User: The target is the Pilus formation protein N-terminal domain-containing protein from Burkholderiales.

Target sequence: MLAFGAPAGAQVGVRNFPSDALRATMVVVQPPEIRMDGRTMRLSPGARIFGTTNTVVLSASLVGQELTVNFVADGLGHAHQVWILTPAEAAEKRPRAGDQRNWRTSADGAN

Starting nanobody, numbered sequentially: QVQLQESGGGLVQPGGSLRLSCAASGTISSDDIMGWYRQAPGKERELVASILPRDRTYYAESVEGRFTISRDNVKNTLYLQMNSLKPEDTAMYYCRDRDRMSWGQGTQVTVSS

This is the structural model for those sequences.
Amino acid sequence: MLAFGAPAGAQVGVRNFPSDALRATMVVVQPPEIRMDGRTMRLSPGARIFGTTNTVVLSASLVGQELTVNFVADGLGHAHQVWILTPAEAAEKRPRAGDQRNWRTSADGAN
Amino acid sequence: QVQLQESGGGLVQPGGSLRLSCAASGTISSDDIMGWYRQAPGKERELVASILPRDRTYYAESVEGRFTISRDNVKNTLYLQMNSLKPEDTAMYYCRDRDRMSWGQGTQVTVSS
């Protein structure tokens, strides 16, 4: 049984993000140095940061701002793809970088 | 976990100045990322100024040139010097330690004619 409300326009301007992307508050300190949820991290050499219009934004232009993002890290733990979110996108619930519950799919991750 | 306590707010006339202080219960280092935010009635909380490692500072466009953020790592205190205050600067001002994701309780600044 599906209860339909007003479906028109609810998803306009909301991008699709990789299923493994995590939510964080990002501050660019001095590229490639960043903070994600207060933890030191680096942008990968080929990292791309997408603004709210889904165009690439230079990391140097973001220094000092506190930004709500979704991001994907590379195999070295560096941020590789980063999306600066619109308010509508930020309303979507998504695991945060430090959220241990999203890493407990097996028994040995929490112990 | 870190407690932050703002002070220095008050009532001031347009064109006046105030200096806000934020005392931290723990050590502040030159590597910490801290900031001042404000929230006016009916508006969302917004970034006013931030201080980053190596003393880099950043300001919202609406306050650039009028406000100065600084810190004193001996006193474990963050400051916001506010000059040339305008009625639109009226808000509750909050200190934030971004790395520890801590907020202070706020101090009210009212700029009235």

Advisor: All structures and binding effects here are model predictions, so experiments might show something different.

User: Which way does affinity move with P53V+R54N in the binder?

Advisor: Downward, by prediction. This candidate replaces a rigid proline and a positive charge in CDR2. Neither it nor its parent, the starting design, has a reliable binding pose, so contacts cannot explain the drop.

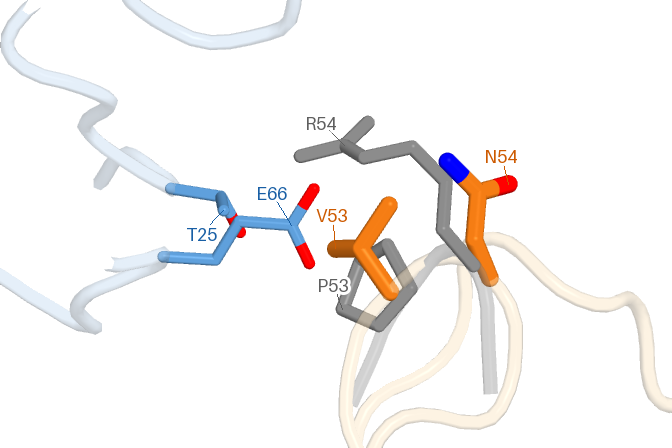
P53V+R54N near target T25 and E66, with old side chains gray, new ones orange and target residues blue. Only one of the repeated predictions is pictured each time, with dashes for its possible hydrogen bonds; the text counts only contacts that most of the models share.

User: Would you expect P53R to destabilise the complex?

Advisor: Yes, that is likely. Arginine adds charge and backbone freedom to CDR2, but the pose remains too uncertain to say which matters.

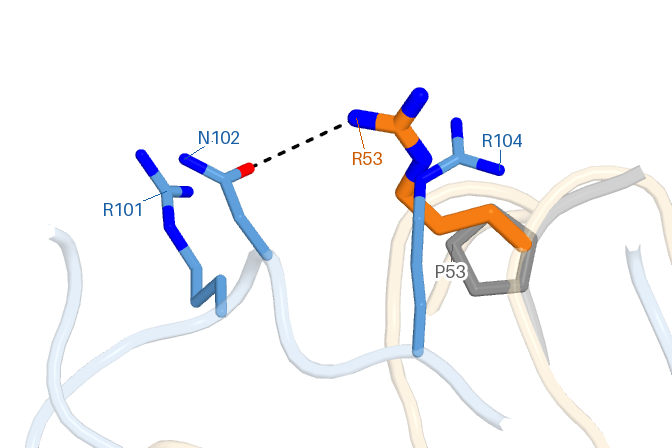
P53R near target R101, N102 and R104.

User: How does D99L fare against the parent?

Advisor: It is predicted to fare worse. A CDR3 acid becomes hydrophobic, with no dependable contacts to compare.

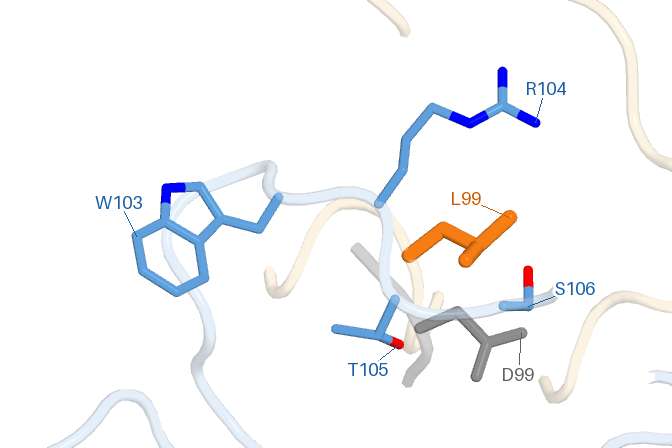
D99L near target W103, R104, T105 and S106.

User: After D31W+S50Y, does binding go down?

Advisor: Yes, predicted binding goes down. Bulky aromatics enter CDR1 and CDR2 together, the pose stays unresolved, and their effects cannot be separated.

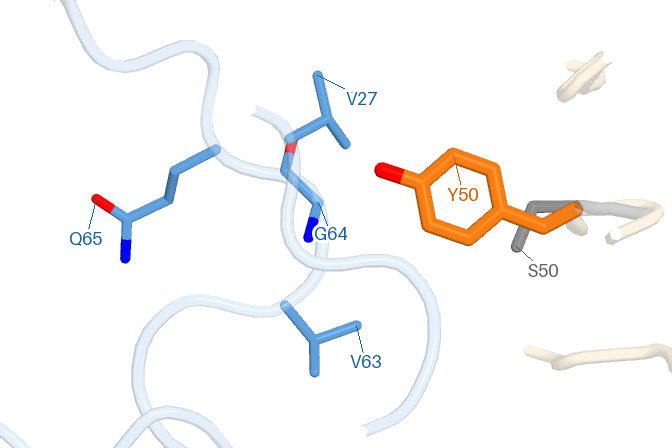
S50Y near target V27, V63, G64 and Q65.

User: Determine whether binding rises after Y58H.

Advisor: No, it is expected to stay about flat, so the parent stays. Histidine keeps a ring at this CDR2 position, though its placement against the target is unclear.

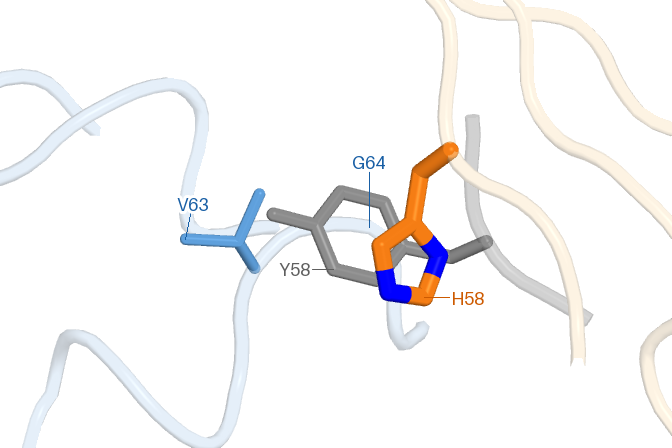
Y58H near target V63 and G64.

User: Where does affinity go with Y58Q+R96S?

Advisor: Predicted affinity goes down. CDR2 loses a ring and CDR3 a positive charge. Without a trustworthy pose, either could be responsible.

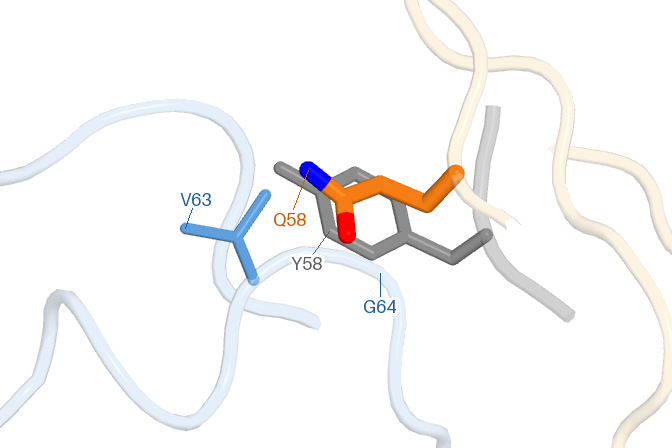
Y58Q near target V63 and G64.

User: Would Y58F destabilise the complex?

Advisor: No, stability likely stays about the same. The tyrosine hydroxyl seems dispensable in this parent, although the pose is still uncertain.

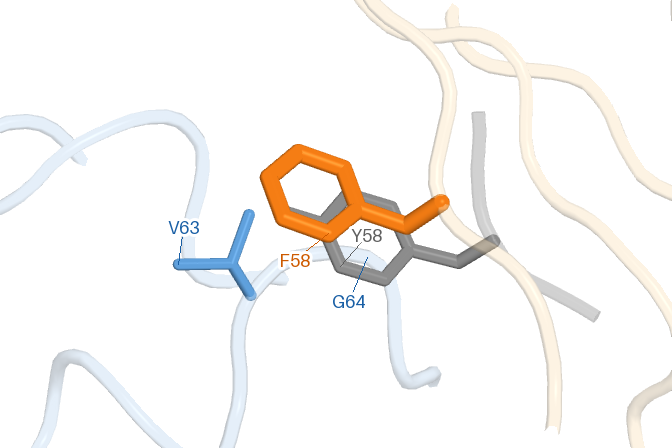
Y58F near target V63 and G64.

User: How does R98D+D99G compare with the parent?

Advisor: It does worse in the model. One CDR3 charge is reversed and its neighbour removed, with no reliable contacts to show which hurts.

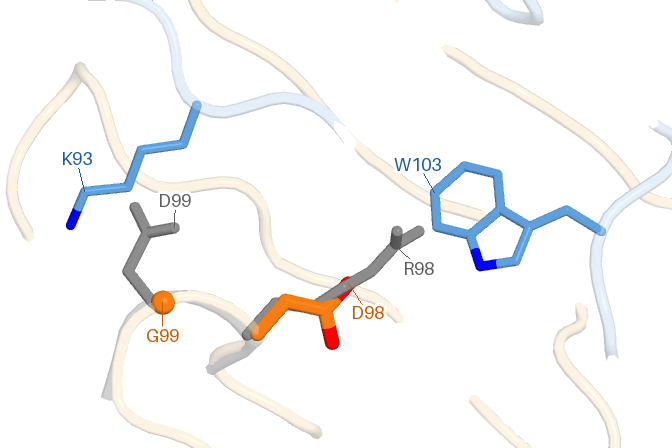
R98D+D99G near target K93 and W103.

User: Does binding drop after P53A?

Advisor: Yes, it is computed to drop. Alanine and arginine both underperform here, which hints that proline helps shape CDR2, but there is no firm pose to support that.

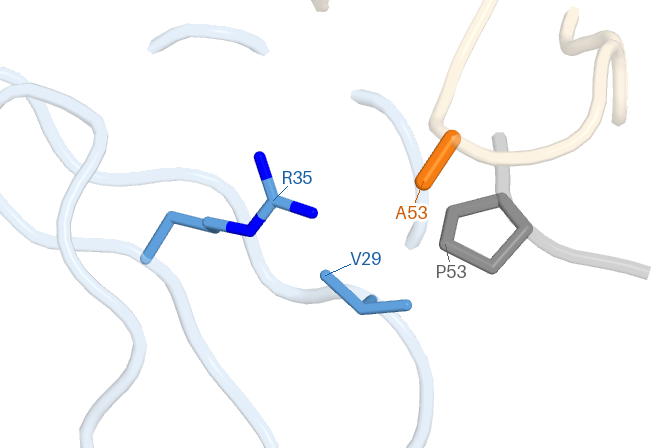
P53A near target V29 and R35.

User: Does binding rise with D31Y?

Advisor: No, it is predicted to fall. Exchanging this CDR1 acid for an aromatic leaves the pose unsettled and the cause unknown. The starting design remains the parent.

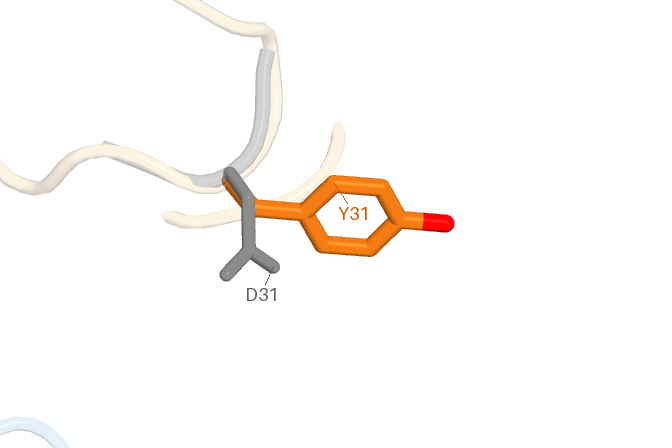
D31Y, with no target residue close enough to be drawn.

User: In which direction does R56I move affinity?

Advisor: Sharply upward, by prediction. A credible pose emerges, with I56 in CDR2 resting against target Q30. A compact, uncharged side chain may fit there better than a long, charged arginine. This candidate becomes the parent.

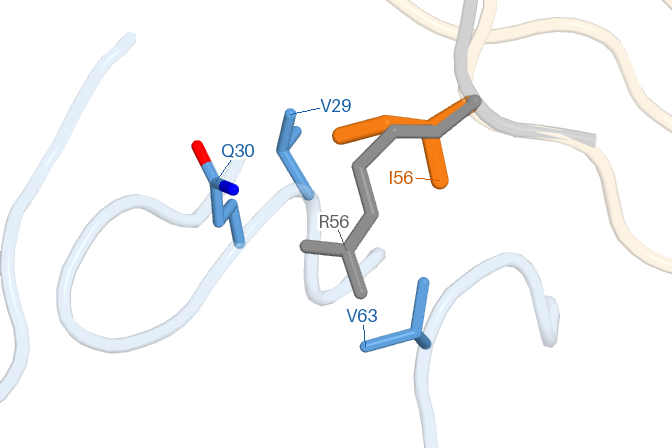
R56I near target V29, Q30 and V63.

User: Would you expect L52F to destabilise the complex?

Advisor: Yes, the predicted destabilisation is severe. The parent's L52, in CDR2, nestles against target V29 and G64, whereas phenylalanine leaves no dependable pose. The rigid ring is probably too large for that space.

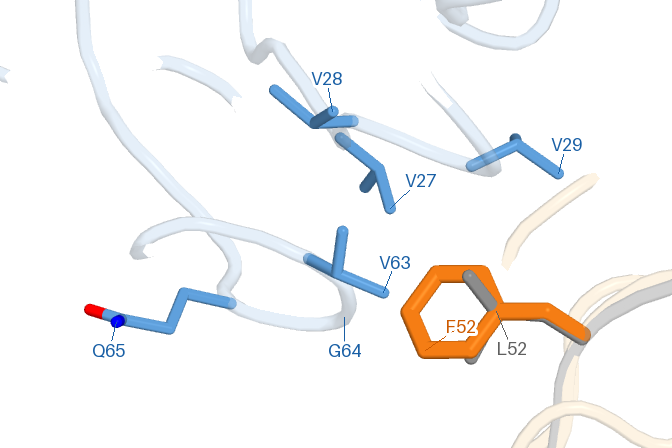
L52F near target V27, V28, V29, V63, G64 and Q65.

User: Briefly, how does R98K fare?

Advisor: Better than the parent, in the model. In CDR3, R98 lies against target E66. Lysine keeps that contact, reaches target V27 and hydrogen-bonds to the backbone of target G64, while binder S50 also settles against G64. The slimmer side chain may allow a closer fit. R98K joins R56I in the parent.

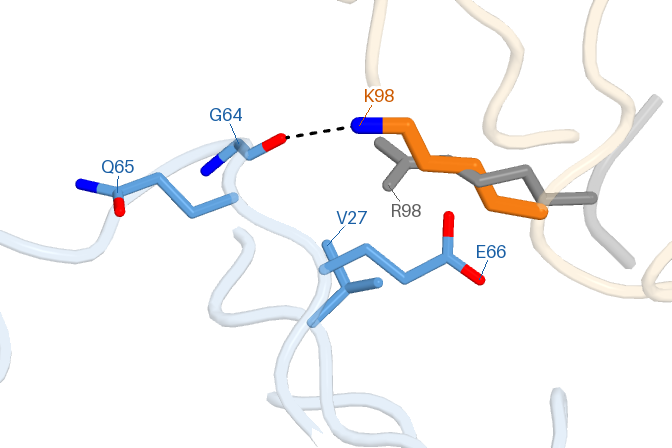
R98K near target V27, G64, Q65 and E66.

User: After I56E+D99Y, is binding going down?

Advisor: Yes, predicted binding falls steeply. In the parent, I56 touches target Q30, while D99 forms a salt bridge with target R35 and contacts G38. The candidate has no reliable pose. Either the new charge at 56 or the missing acid at 99 could account for that.

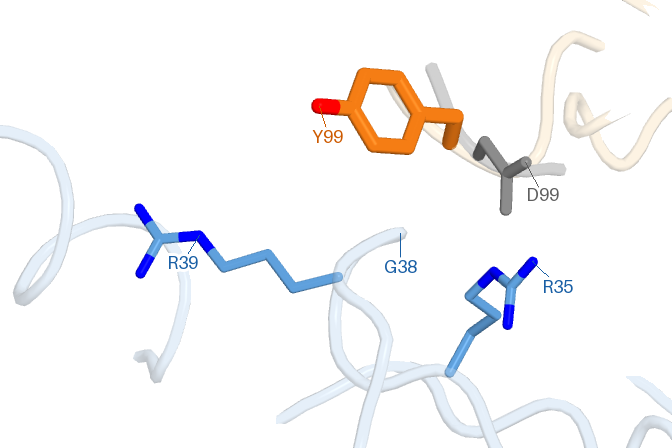
D99Y near target R35, G38 and R39.

User: Determine whether binding rises after I33M+R54T.

Advisor: No, a large fall is predicted. M33 in CDR1 keeps isoleucine's contacts with target V27 and R35. T54, however, has no lasting contact, whereas R54 hydrogen-bonds to target Q30 and pairs with E33. Binder S50 and Y58 also lose packing on target G64, and K98 on V27. Losing arginine is a plausible cause, but methionine may contribute.

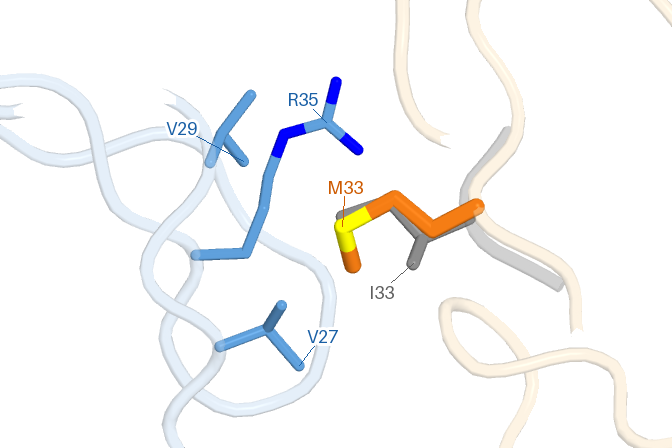
I33M near target V27, V29 and R35.

User: Which way does affinity move with D31T+R96Y?

Advisor: Far downward, as computed. T31 retains the backbone hydrogen bond to target R35 but lacks aspartate's salt bridge to it. Y96 gives up arginine's salt bridge to target E66 and finds no steady partner. Binder S50 also lets go of target G64, and K98 of V27. Charge pairing looks important, though the two losses cannot be weighed separately.

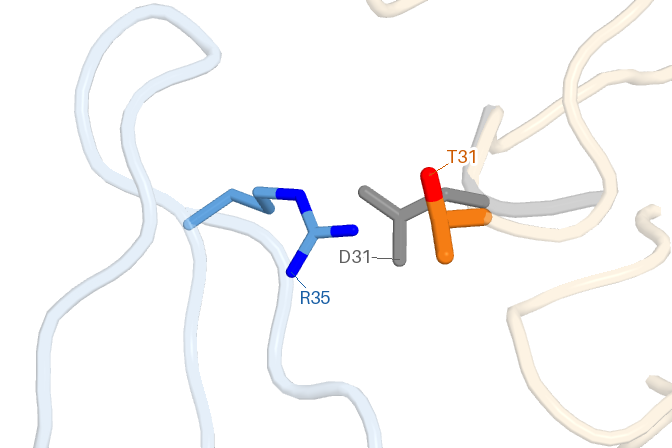
D31T near target R35.

User: Would K98E destabilise the complex?

Advisor: Yes, it is likely much less stable. K98 touches target V27, E66 and the G64 backbone, but with glutamate the pose becomes unreliable. The new acid probably repels E66, and it cannot donate lysine's hydrogen bond.

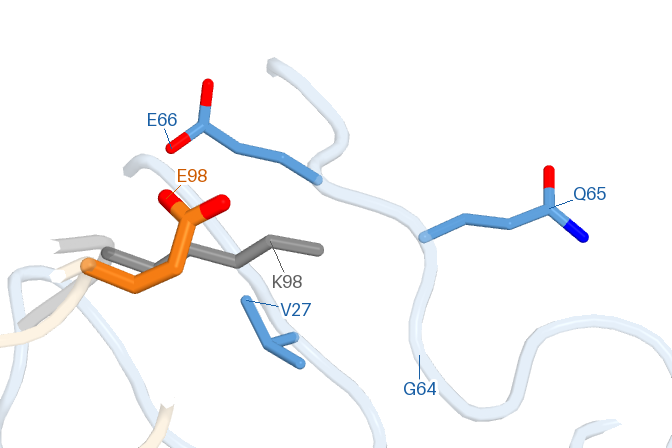
K98E near target V27, G64, Q65 and E66.

User: How does Y58R+D99G fare against the parent?

Advisor: Much worse, by prediction. Y58 lies across target G64 and Q65, whereas arginine shifts to V63. G99 loses the salt bridge to target R35 and only grazes G38. New contacts from binder L52 to target V63 and binder M101 to target T25 apparently fail to compensate. Either substitution could drive the loss.

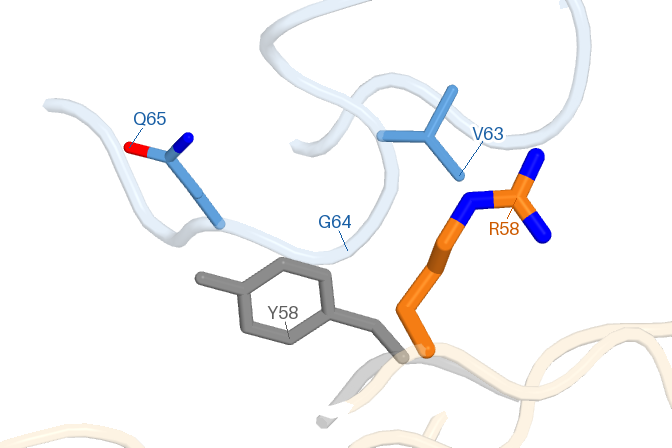
Y58R near target V63, G64 and Q65.

User: Does binding go down after I33V+K98M?

Advisor: No, predicted binding goes up instead. V33 keeps the contacts with target V27 and R35. M98 still lies against target V27 and E66, although lysine's hydrogen bond to G64 disappears, as does binder S50's packing there. A positive charge at 98 thus seems unnecessary, and methionine may suit the hydrophobic V27. The contacts do not clearly explain the gain, and neither substitution can take sole credit. Both are kept.

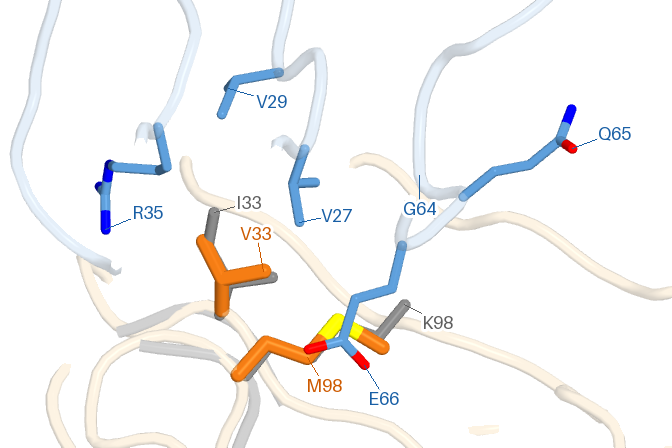
I33V+K98M near target V27, V29, R35, G64, Q65 and E66.

User: Which design is best overall, and what does this target want from a binder?

Advisor: The best carries I33V+R56I+R98M. It is predicted to bind far better than the start, with a confidently modelled interface.

Final sequence: QVQLQESGGGLVQPGGSLRLSCAASGTISSDDVMGWYRQAPGKERELVASILPRDITYYAESVEGRFTISRDNVKNTLYLQMNSLKPEDTAMYYCRDMDRMSWGQGTQVTVSS

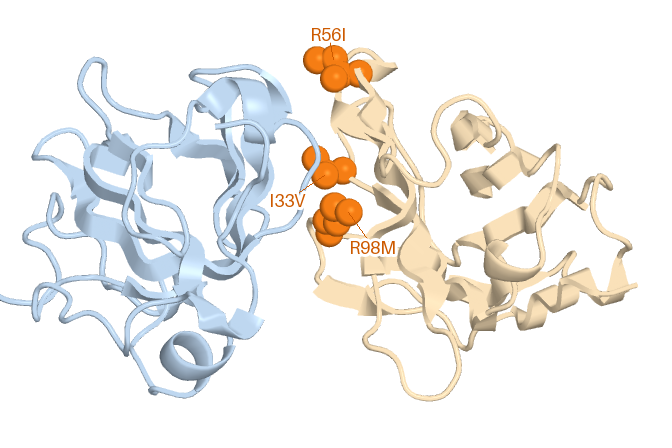
The final complex, with the target pale blue, the binder pale orange and side chains that differ from the start as orange spheres.

The predictions favor hydrophobic side chains of moderate size against the target strand that bears V27, V29 and Q30. Binder V33 and M98 cover V27, L52 and P53 meet V29, and I56 rests on Q30. Isoleucine at 56 is the substitution that first gives a defined pose.

They also favor complementary charges around that patch: binder D31 and D99 for target R35, binder R54 for target E33, and binder R96 for target E66. Support for these pairings comes mostly from double substitutions, so their individual worth is uncertain.

Along the target's G64 to E66 loop, the modelled binder uses the Y58 ring for packing and S50 for a hydrogen bond to the G64 backbone. From the framework, L47 touches target Q65 and Y37 hydrogen-bonds to E66.

The predictions argue against a bulky ring at 52, an acid at 98, replacing the proline at 53, returning a charge to 56, or removing the charged partners of target E33, R35 and E66.